Substitutions in a nanobody designed against a CRM domain-containing protein

The target is a CRM domain-containing protein from the FCB group of bacteria, and the sequence used may be a single domain of it. The site spans helical surface and neighboring loops, including an acidic stretch near the C-terminus.

Target sequence: MSDLTSKQRAHLRGLAHPLKPTVHIGKEGVTDAAVDNLLETLAGSELVKVRVLEAAPQSAKATAHALAAKVADAVVIQVMGRNVTLYRPDPDEPEIRLPR

Starting nanobody: QVQLVETGGGLVQTGGSLRLSCKASGRSIKLYALGWFRQAPGKERDFVAKIKGSRGRITYADSVKGRFTISRDNASNMVYLLMNNLKPEDTAVYYCAAKPLELPRSFRPENIDYWGQGTQVTVSS

The two are predicted to dock like this:
């Protein structure tokens, strides 16, 4: 699959800025239940902000990579503090138009 | 794994209404994109409607928009299709379908993992 360009990543970061976290990762870390919750959330929105709580066993960066590894076609767009932004294009109803 | 059973088909006159039900057993329907396809004699299975995700995102085929309503009840593991203002061209076998959310493939017949047995809807002139 082709990588996102710098322009496309910047566009997605801009869209992510006003988002509130809708998925939280706590002391149990990236569990099957956390992945299921992320999948349900991504089914409704191509761009999701995840909050990595202070009790989480891994850093926000490590948590981001673990989530992306478990969700096919999910891409880490940004790790900013304890917030992780993930993008997963919807093959049927794309919401986000990426710049060229 | 999930098993799907449709009910509610039958014979109805043009302009009439029917409500189809799909009972899912096994896993929670929250983890699937769920929907309805239909197949008229000699034709392929065509998309009708789907619902997915925590907020219940809904999509309809253009031919049924404004006439059909898909809904679900996560607690009872049920998916419904309310069909109003039925036309003879809506005559088909209607299939409940499920695709796991973890699979990134589109909601198309070749990508559907679970099908019901189908229920016949016949709309008479």
């Amino acid at each position: 699959m082709s990588d996102l360009t710098s322009k496309q990543r910047a566009h997605l970061r801009g869209l992510a800025h006003p988002l509130k976290p809708t998925v939280h990762i706590g002391k149990e870390g990236v569990t099957d239940a956390a992945v299921d919750n992320l999948l349900e959330t991504l089914a409704g929105s191509e761009l999701v902000k995840v909050r990595v709580l202070e009790a989480a066993p891994q850093s926000a960066k490590a948590t981001a990579h673990a989530l992306a590894a478990k969700v096919a076609d999910a891409v880490v767009i940004q790790v900013m503090g304890r917030n992780v932004t993930l993008y997963r294009p919807d093959p049927d109803e794309p919401e986000i138009r990426l710049p060229r | 794994q999930v098993q799907l059973v449709e009910t509610g088909g039958g014979l109805v006159q043009t302009g009439g209404s029917l409500r189809l039900s799909c009972k899912a057993s096994g896993r929670s329907i929250k983890l699937y994109a769920l929907g309805w396809f239909r197949q008229a004699p000699g034709k392929e299975r065509d998309f009708v409607a789907k619902i997915k995700g925590s907020r219940g995102r809904i999509t309809y085929a253009d031919s049924v928009k404004g006439r059909f309503t898909i809904s679900r009840d996560n607690a009872s593991n049920m998916v419904y299709l309310l069909m109003n203002n039925l036309k003879p061209e809506d005559t088909a076998v209607y299939y409940c379908a499920a695709k796991p959310l973890e699979l990134p493939r589109s909601f198309r017949p070749e990508n559907i993992d679970y099908w019901g047995q189908g229920t016949q809807v016949t709309v008479s002139s």

All structures and outcomes here are computed predictions, not laboratory measurements. Numbering runs sequentially along each chain, without an antibody scheme.

In the starting model, the nanobody's CDR1 loop rests on target Asp36 and Glu40. CDR2 residues Lys50, Lys52 and Arg57 form salt bridges with the target's acidic loop (Asp90, Asp92, Glu93 and Glu95), while CDR3 makes backbone hydrogen bonds to target Arg88 and Asp92. Each mutant alters the nanobody and is compared with the parent sequence, the best design so far, which changes only where stated.

1. Lys50→Asn + Gly53→Arg + Arg57→Tyr makes predicted binding much weaker. The mutant cannot be placed reliably on the target, so its contacts are unknown. Lys50 and Arg57 pair with all four of the target loop's acidic residues in the parent, and removing both charges is a plausible cause.

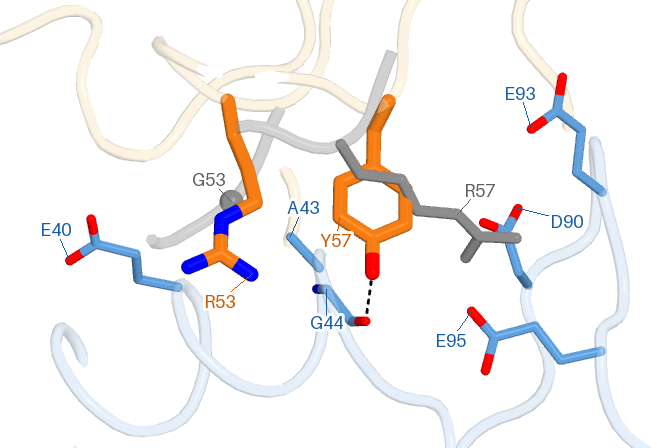
Arg57→Tyr and Gly53→Arg near target Glu40, Asp90 and Glu95, with old side chains gray, new ones orange and target residues blue. In every panel, a dashed line is a polar contact in that particular model; the text follows the consensus of the predictions, so the two can differ.

2. Gly53→Ser + Pro104→Asn makes predicted binding stronger and becomes the parent sequence. In CDR3, proline rests against target Ala72 and Asp73, whereas asparagine hydrogen-bonds to Asp73 and the Pro89 backbone. Ser53 only grazes the target, and binder Arg55 gains contact with target Glu40. The amide's new bonds are the likelier explanation, although neither substitution is tested alone.

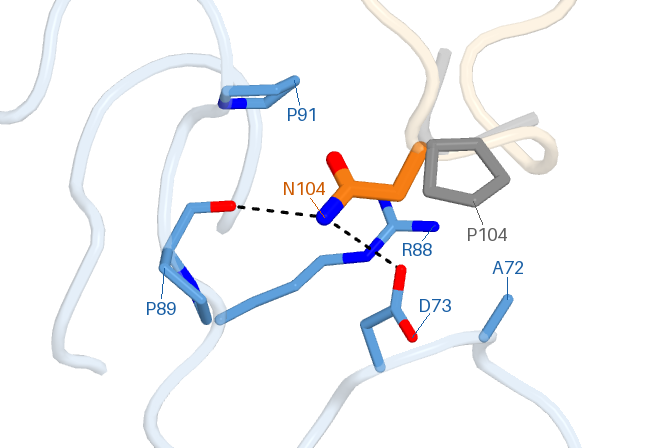
Pro104→Asn beside target Asp73, Arg88 and Pro89.

3. With Lys30→Arg + Ser53→Trp + Asn104→Pro, the predicted effect is strongly negative. Arg30 preserves a salt bridge to target Glu40, and Trp53 finds no lasting contact. Proline cannot donate hydrogen bonds, and losing those to target Asp73 and Pro89 probably contributes.

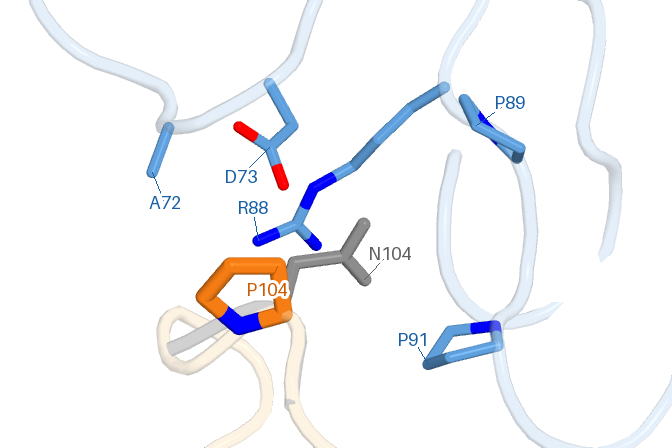
Asn104→Pro beside target Ala72, Asp73 and Pro89.

4. Lys50→Asn + Leu101→Phe + Ser106→Asp gives much weaker predicted binding, with no dependable model of the complex. The substitutions remove the charge that pairs with target Asp92 and Glu93, enlarge a side chain lying against target Ala43, and add an acid near target Asp92. Any of these could be costly.

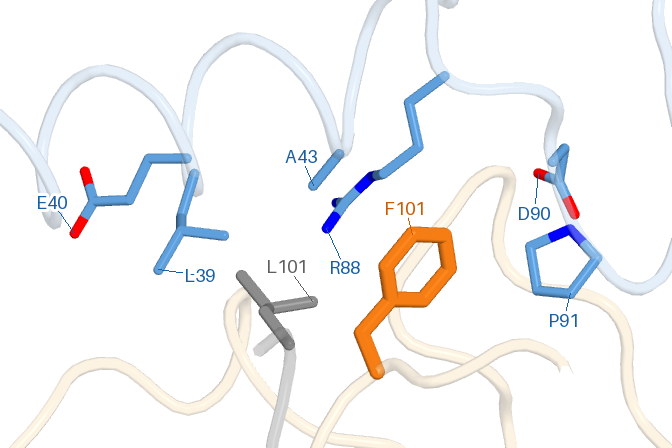
Leu101→Phe among target Leu39, Ala43 and Arg88.

5. For Ser106→Arg + Phe107→Leu, predicted binding is weaker. Arg106 gains a hydrogen bond to the target's Pro91 backbone, and Leu107 keeps the backbone bond to target Asp92. However, binder Lys30 and Arg57 lose salt bridges to target Glu40 and Asp90, respectively, which may outweigh the gain.

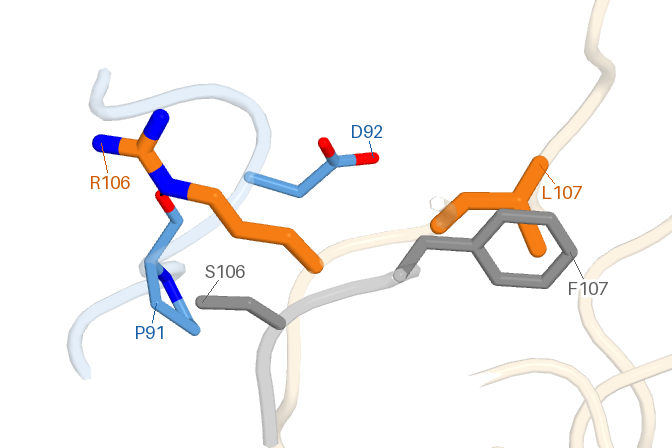
Ser106→Arg and Phe107→Leu beside target Pro91 and Asp92.

6. Thr59→Arg + Ser106→Tyr + Phe107→Tyr has a negative predicted effect. Arg59 touches target Glu93 without threonine's hydrogen bond, and position 107 loses its backbone bond to target Asp92. Tyr106 lies against target Pro91 and Asp92, but this packing apparently does not compensate.

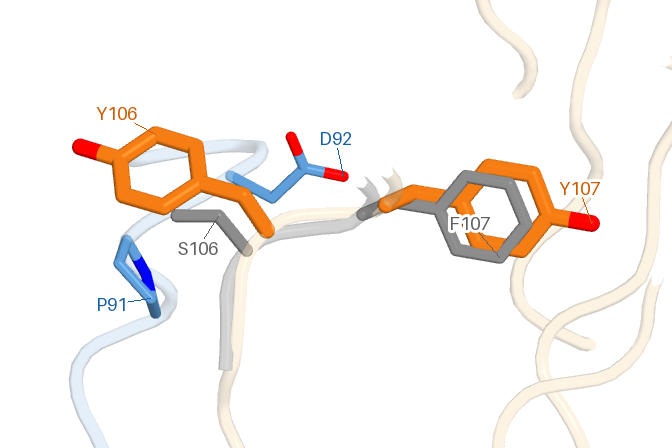
Ser106→Tyr and Phe107→Tyr beside target Pro91 and Asp92.

7. Asn104→Arg + Ser106→Pro leaves predicted binding far weaker. Arg104 forms a salt bridge with target Asp73 but gives up the bond to the target's Pro89 backbone, suggesting that fit matters more than charge here. Pro106 makes little contact and may also strain CDR3.

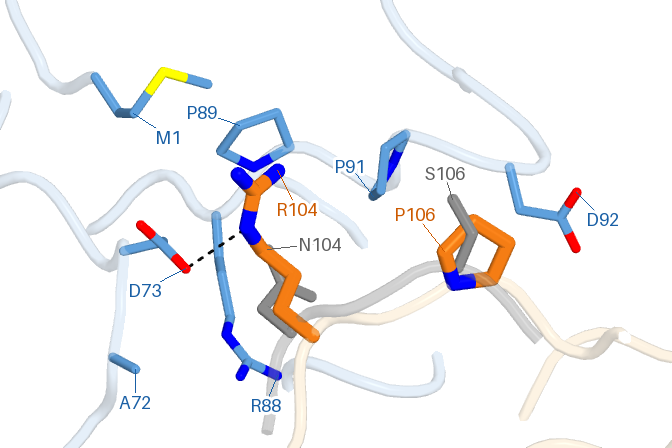
Asn104→Arg and Ser106→Pro near target Asp73, Arg88, Pro91 and Asp92.

8. Lys52→Leu + Leu103→Tyr + Asn104→Gln has a large negative predicted effect. Uncharged Leu52 loses the salt bridge to target Asp90. Gln104, one methylene longer than asparagine, bonds to target Arg88 instead of Asp73 and Pro89. Position 103 stays peripheral, so the other two substitutions seem more responsible.

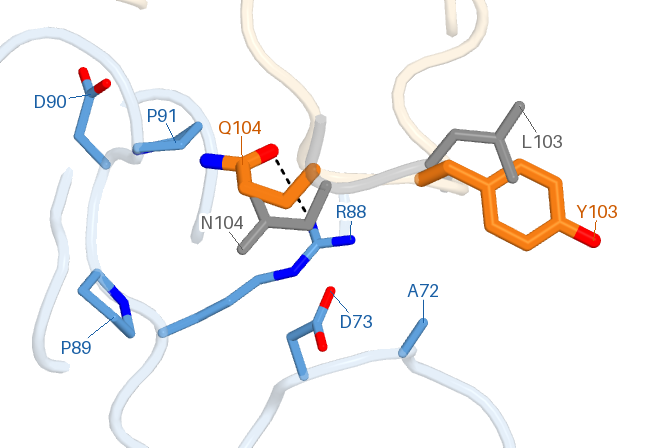
Asn104→Gln and Leu103→Tyr near target Asp73, Arg88 and Pro89.

9. After Lys52→Arg + Arg55→Ile, predicted binding is essentially unchanged. Arg52 keeps the salt bridge to target Asp90, although it approaches the like charge of target Arg88. Ile55 loses contact with target Glu40. Position 52 thus appears to accept either basic side chain.

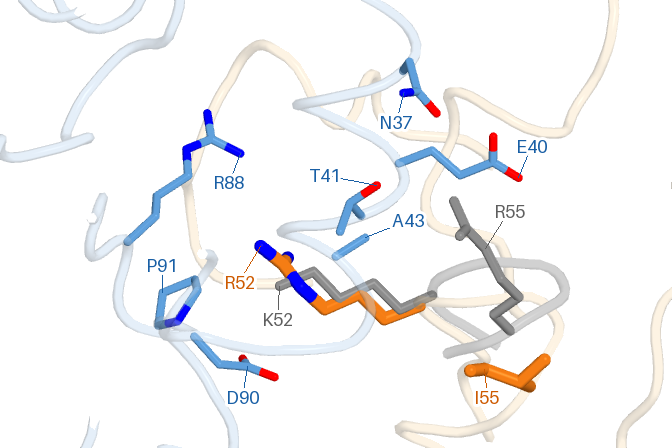
Lys52→Arg and Arg55→Ile near target Glu40, Arg88 and Asp90.

10. Ser53→Gly + Gly56→Asp + Arg57→Lys has a positive predicted effect and is carried forward. Lys57 retains the salt bridges to target Asp90 and Glu95 and adds a hydrogen bond to the Glu93 backbone. Binder Ser54 regains a backbone-to-backbone bond with target Glu40, perhaps helped by the neighboring glycine's flexibility, while other contacts with Glu40 lapse. Asp56 has no persistent target partner.

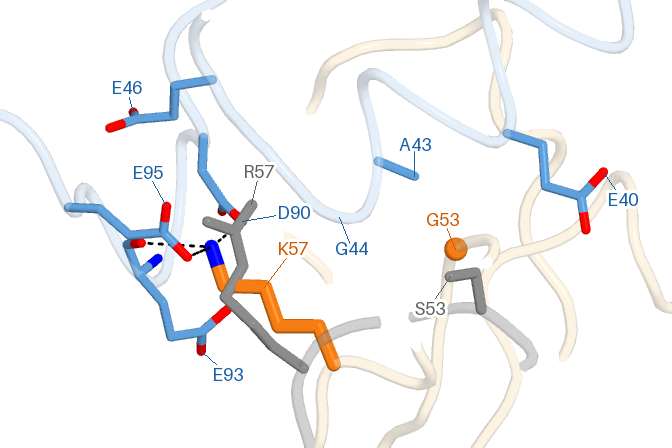
Arg57→Lys and Ser53→Gly near target Gly44, Asp90, Glu93 and Glu95.

11. With Lys52→Val + Ser106→Arg + Phe107→Leu, predicted binding is much weaker. The two CDR3 residues make the same contacts as in mutant 5, and Val52 cannot pair with target Asp90. The larger drop points to that missing salt bridge, although the two mutants have different parents.

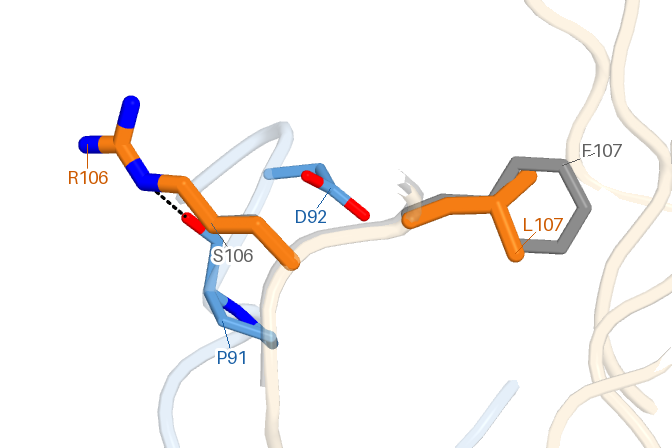
Ser106→Arg and Phe107→Leu with target Pro91 and Asp92.

12. The predicted effect of Gly53→Gln + Arg55→Gln is strongly negative. Gln53 bonds to the target's Gly44 backbone, but position 55 loses a hydrogen bond to target Ser45. Binder Ser54 and Lys57 also lose their bonds to the target backbone, suggesting that a larger residue at 53 displaces CDR2.

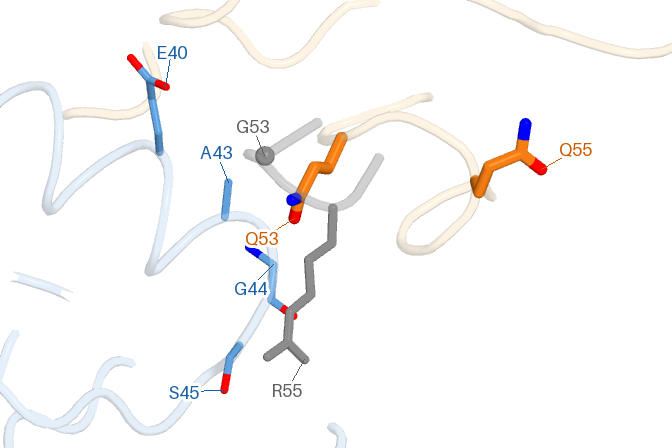
Gly53→Gln and Arg55→Gln near target Glu40, Gly44 and Ser45.

13. Lys52→Asn + Ser106→Asp results in far weaker predicted binding. Short, neutral Asn52 loses the salt bridge to target Asp90. At 106, serine's hydrogen bond to target Asp92 gives way to two closely spaced negative charges. Both changes probably make the nanobody a poorer match for the acidic loop.

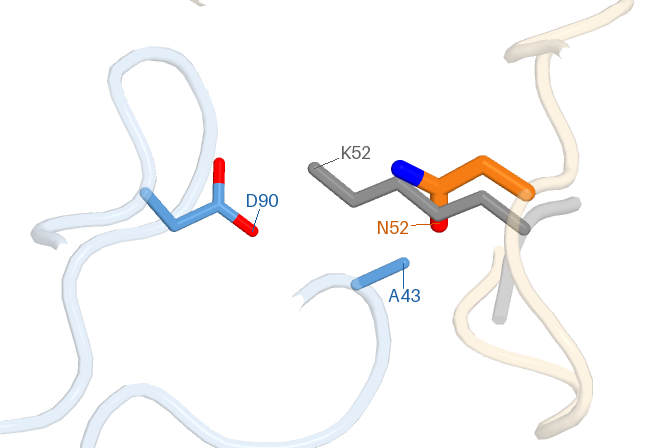
Lys52→Asn beside target Ala43 and Asp90.

14. Ser54→Arg + Glu102→Ser + Ser106→Asn has a roughly neutral predicted effect. Arg54 adds a salt bridge to target Glu40 and a hydrogen bond to target Asn37, while Asn106 bonds to target Pro91 and Asp92. The backbone bonds from positions 54 and 102 persist. The contacts do not explain why these additions bring no gain.

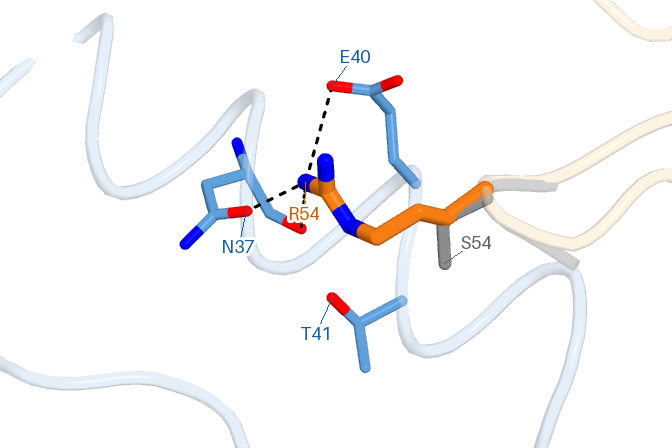
Ser54→Arg beside target Asn37, Glu40 and Thr41.

15. With Leu31→Val + Lys99→Leu + Glu102→Ile, predicted binding is stronger, and the mutant becomes the parent sequence. Ile102 keeps the backbone bond to target Arg88 and adds nonpolar contact with target Leu39, a plausible source of the gain. Binder Asn104 also recovers its hydrogen bond to target Asp73, absent from the parent's model. Val31 still rests on target Asp36, and neither residue at 99 engages the target, though indirect effects remain possible.

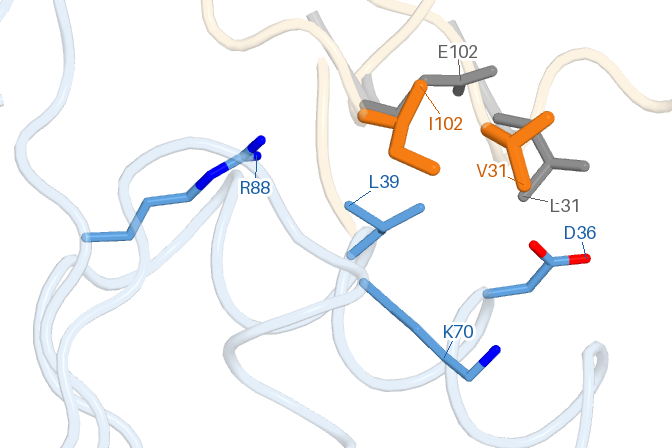
Glu102→Ile and Leu31→Val near target Asp36, Leu39 and Arg88.

16. Lys50→Ile + Lys52→His makes predicted binding much weaker. Isoleucine is nonpolar and histidine mostly neutral, and their positions lose the salt bridges to target Asp90, Asp92 and Glu93. With nothing else substituted, this is the most direct evidence for the importance of the lysine pair.

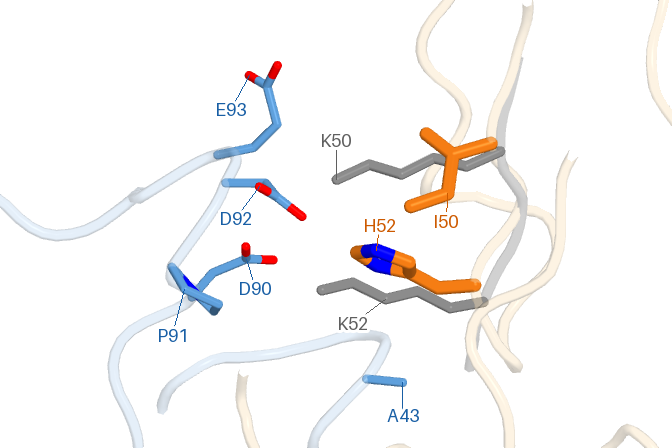
Lys52→His and Lys50→Ile near target Asp90, Asp92 and Glu93.

17. For Val31→Pro + Lys50→Arg + Asn104→Met, the predicted effect is large and negative. Pro31 still touches target Asp36, and Arg50 keeps both salt bridges. Met104 occupies asparagine's place without bonding to target Asp73 or Pro89, while binder Lys57 and Ser106 each lose a hydrogen bond. The missing amide is a likely cause, but the other substitutions may contribute.

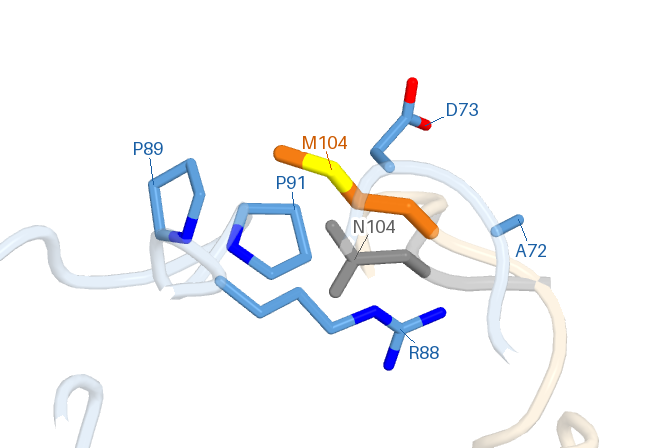
Asn104→Met among target Asp73, Arg88, Pro89 and Pro91.

The best design is mutant 15, whose predicted binding is much stronger than the starting nanobody's and whose interface is modelled with confidence. Its net substitutions are Leu31→Val + Gly56→Asp + Arg57→Lys + Lys99→Leu + Glu102→Ile + Pro104→Asn.

Final sequence: QVQLVETGGGLVQTGGSLRLSCKASGRSIKVYALGWFRQAPGKERDFVAKIKGSRDKITYADSVKGRFTISRDNASNMVYLLMNNLKPEDTAVYYCAALPLILNRSFRPENIDYWGQGTQVTVSS

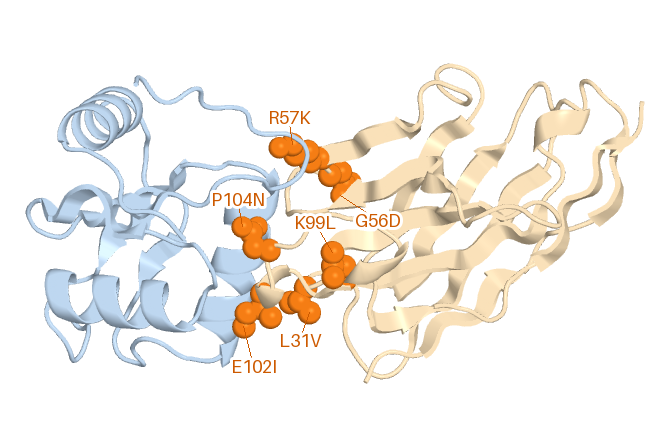
The final complex, with the target pale blue, the nanobody pale orange and side chains that differ from the start as orange spheres.

Because every mutant combines substitutions, preferences at single positions are inferred. The predictions favor basic CDR2 side chains facing the target's acidic loop: Lys50 for Asp92 and Glu93, lysine or arginine at 52 for Asp90, and Lys57 for Asp90 and Glu95. In CDR3, they favor asparagine at 104, linking target Asp73 and the Pro89 backbone, and aliphatic residues at 101 and 102 against target Leu39 and Ala43. Hydrogen bonds from binder Thr59, Ser106 and the backbones of Ser54 and Phe107 complete the interface.

The predictions argue against neutralizing binder positions 50 or 52, replacing Asn104, enlarging position 53 beyond serine, or putting an acidic, bulky or proline residue at 106. Extra contacts alone do not ensure stronger predicted binding, especially when they come at the cost of existing salt bridges and hydrogen bonds.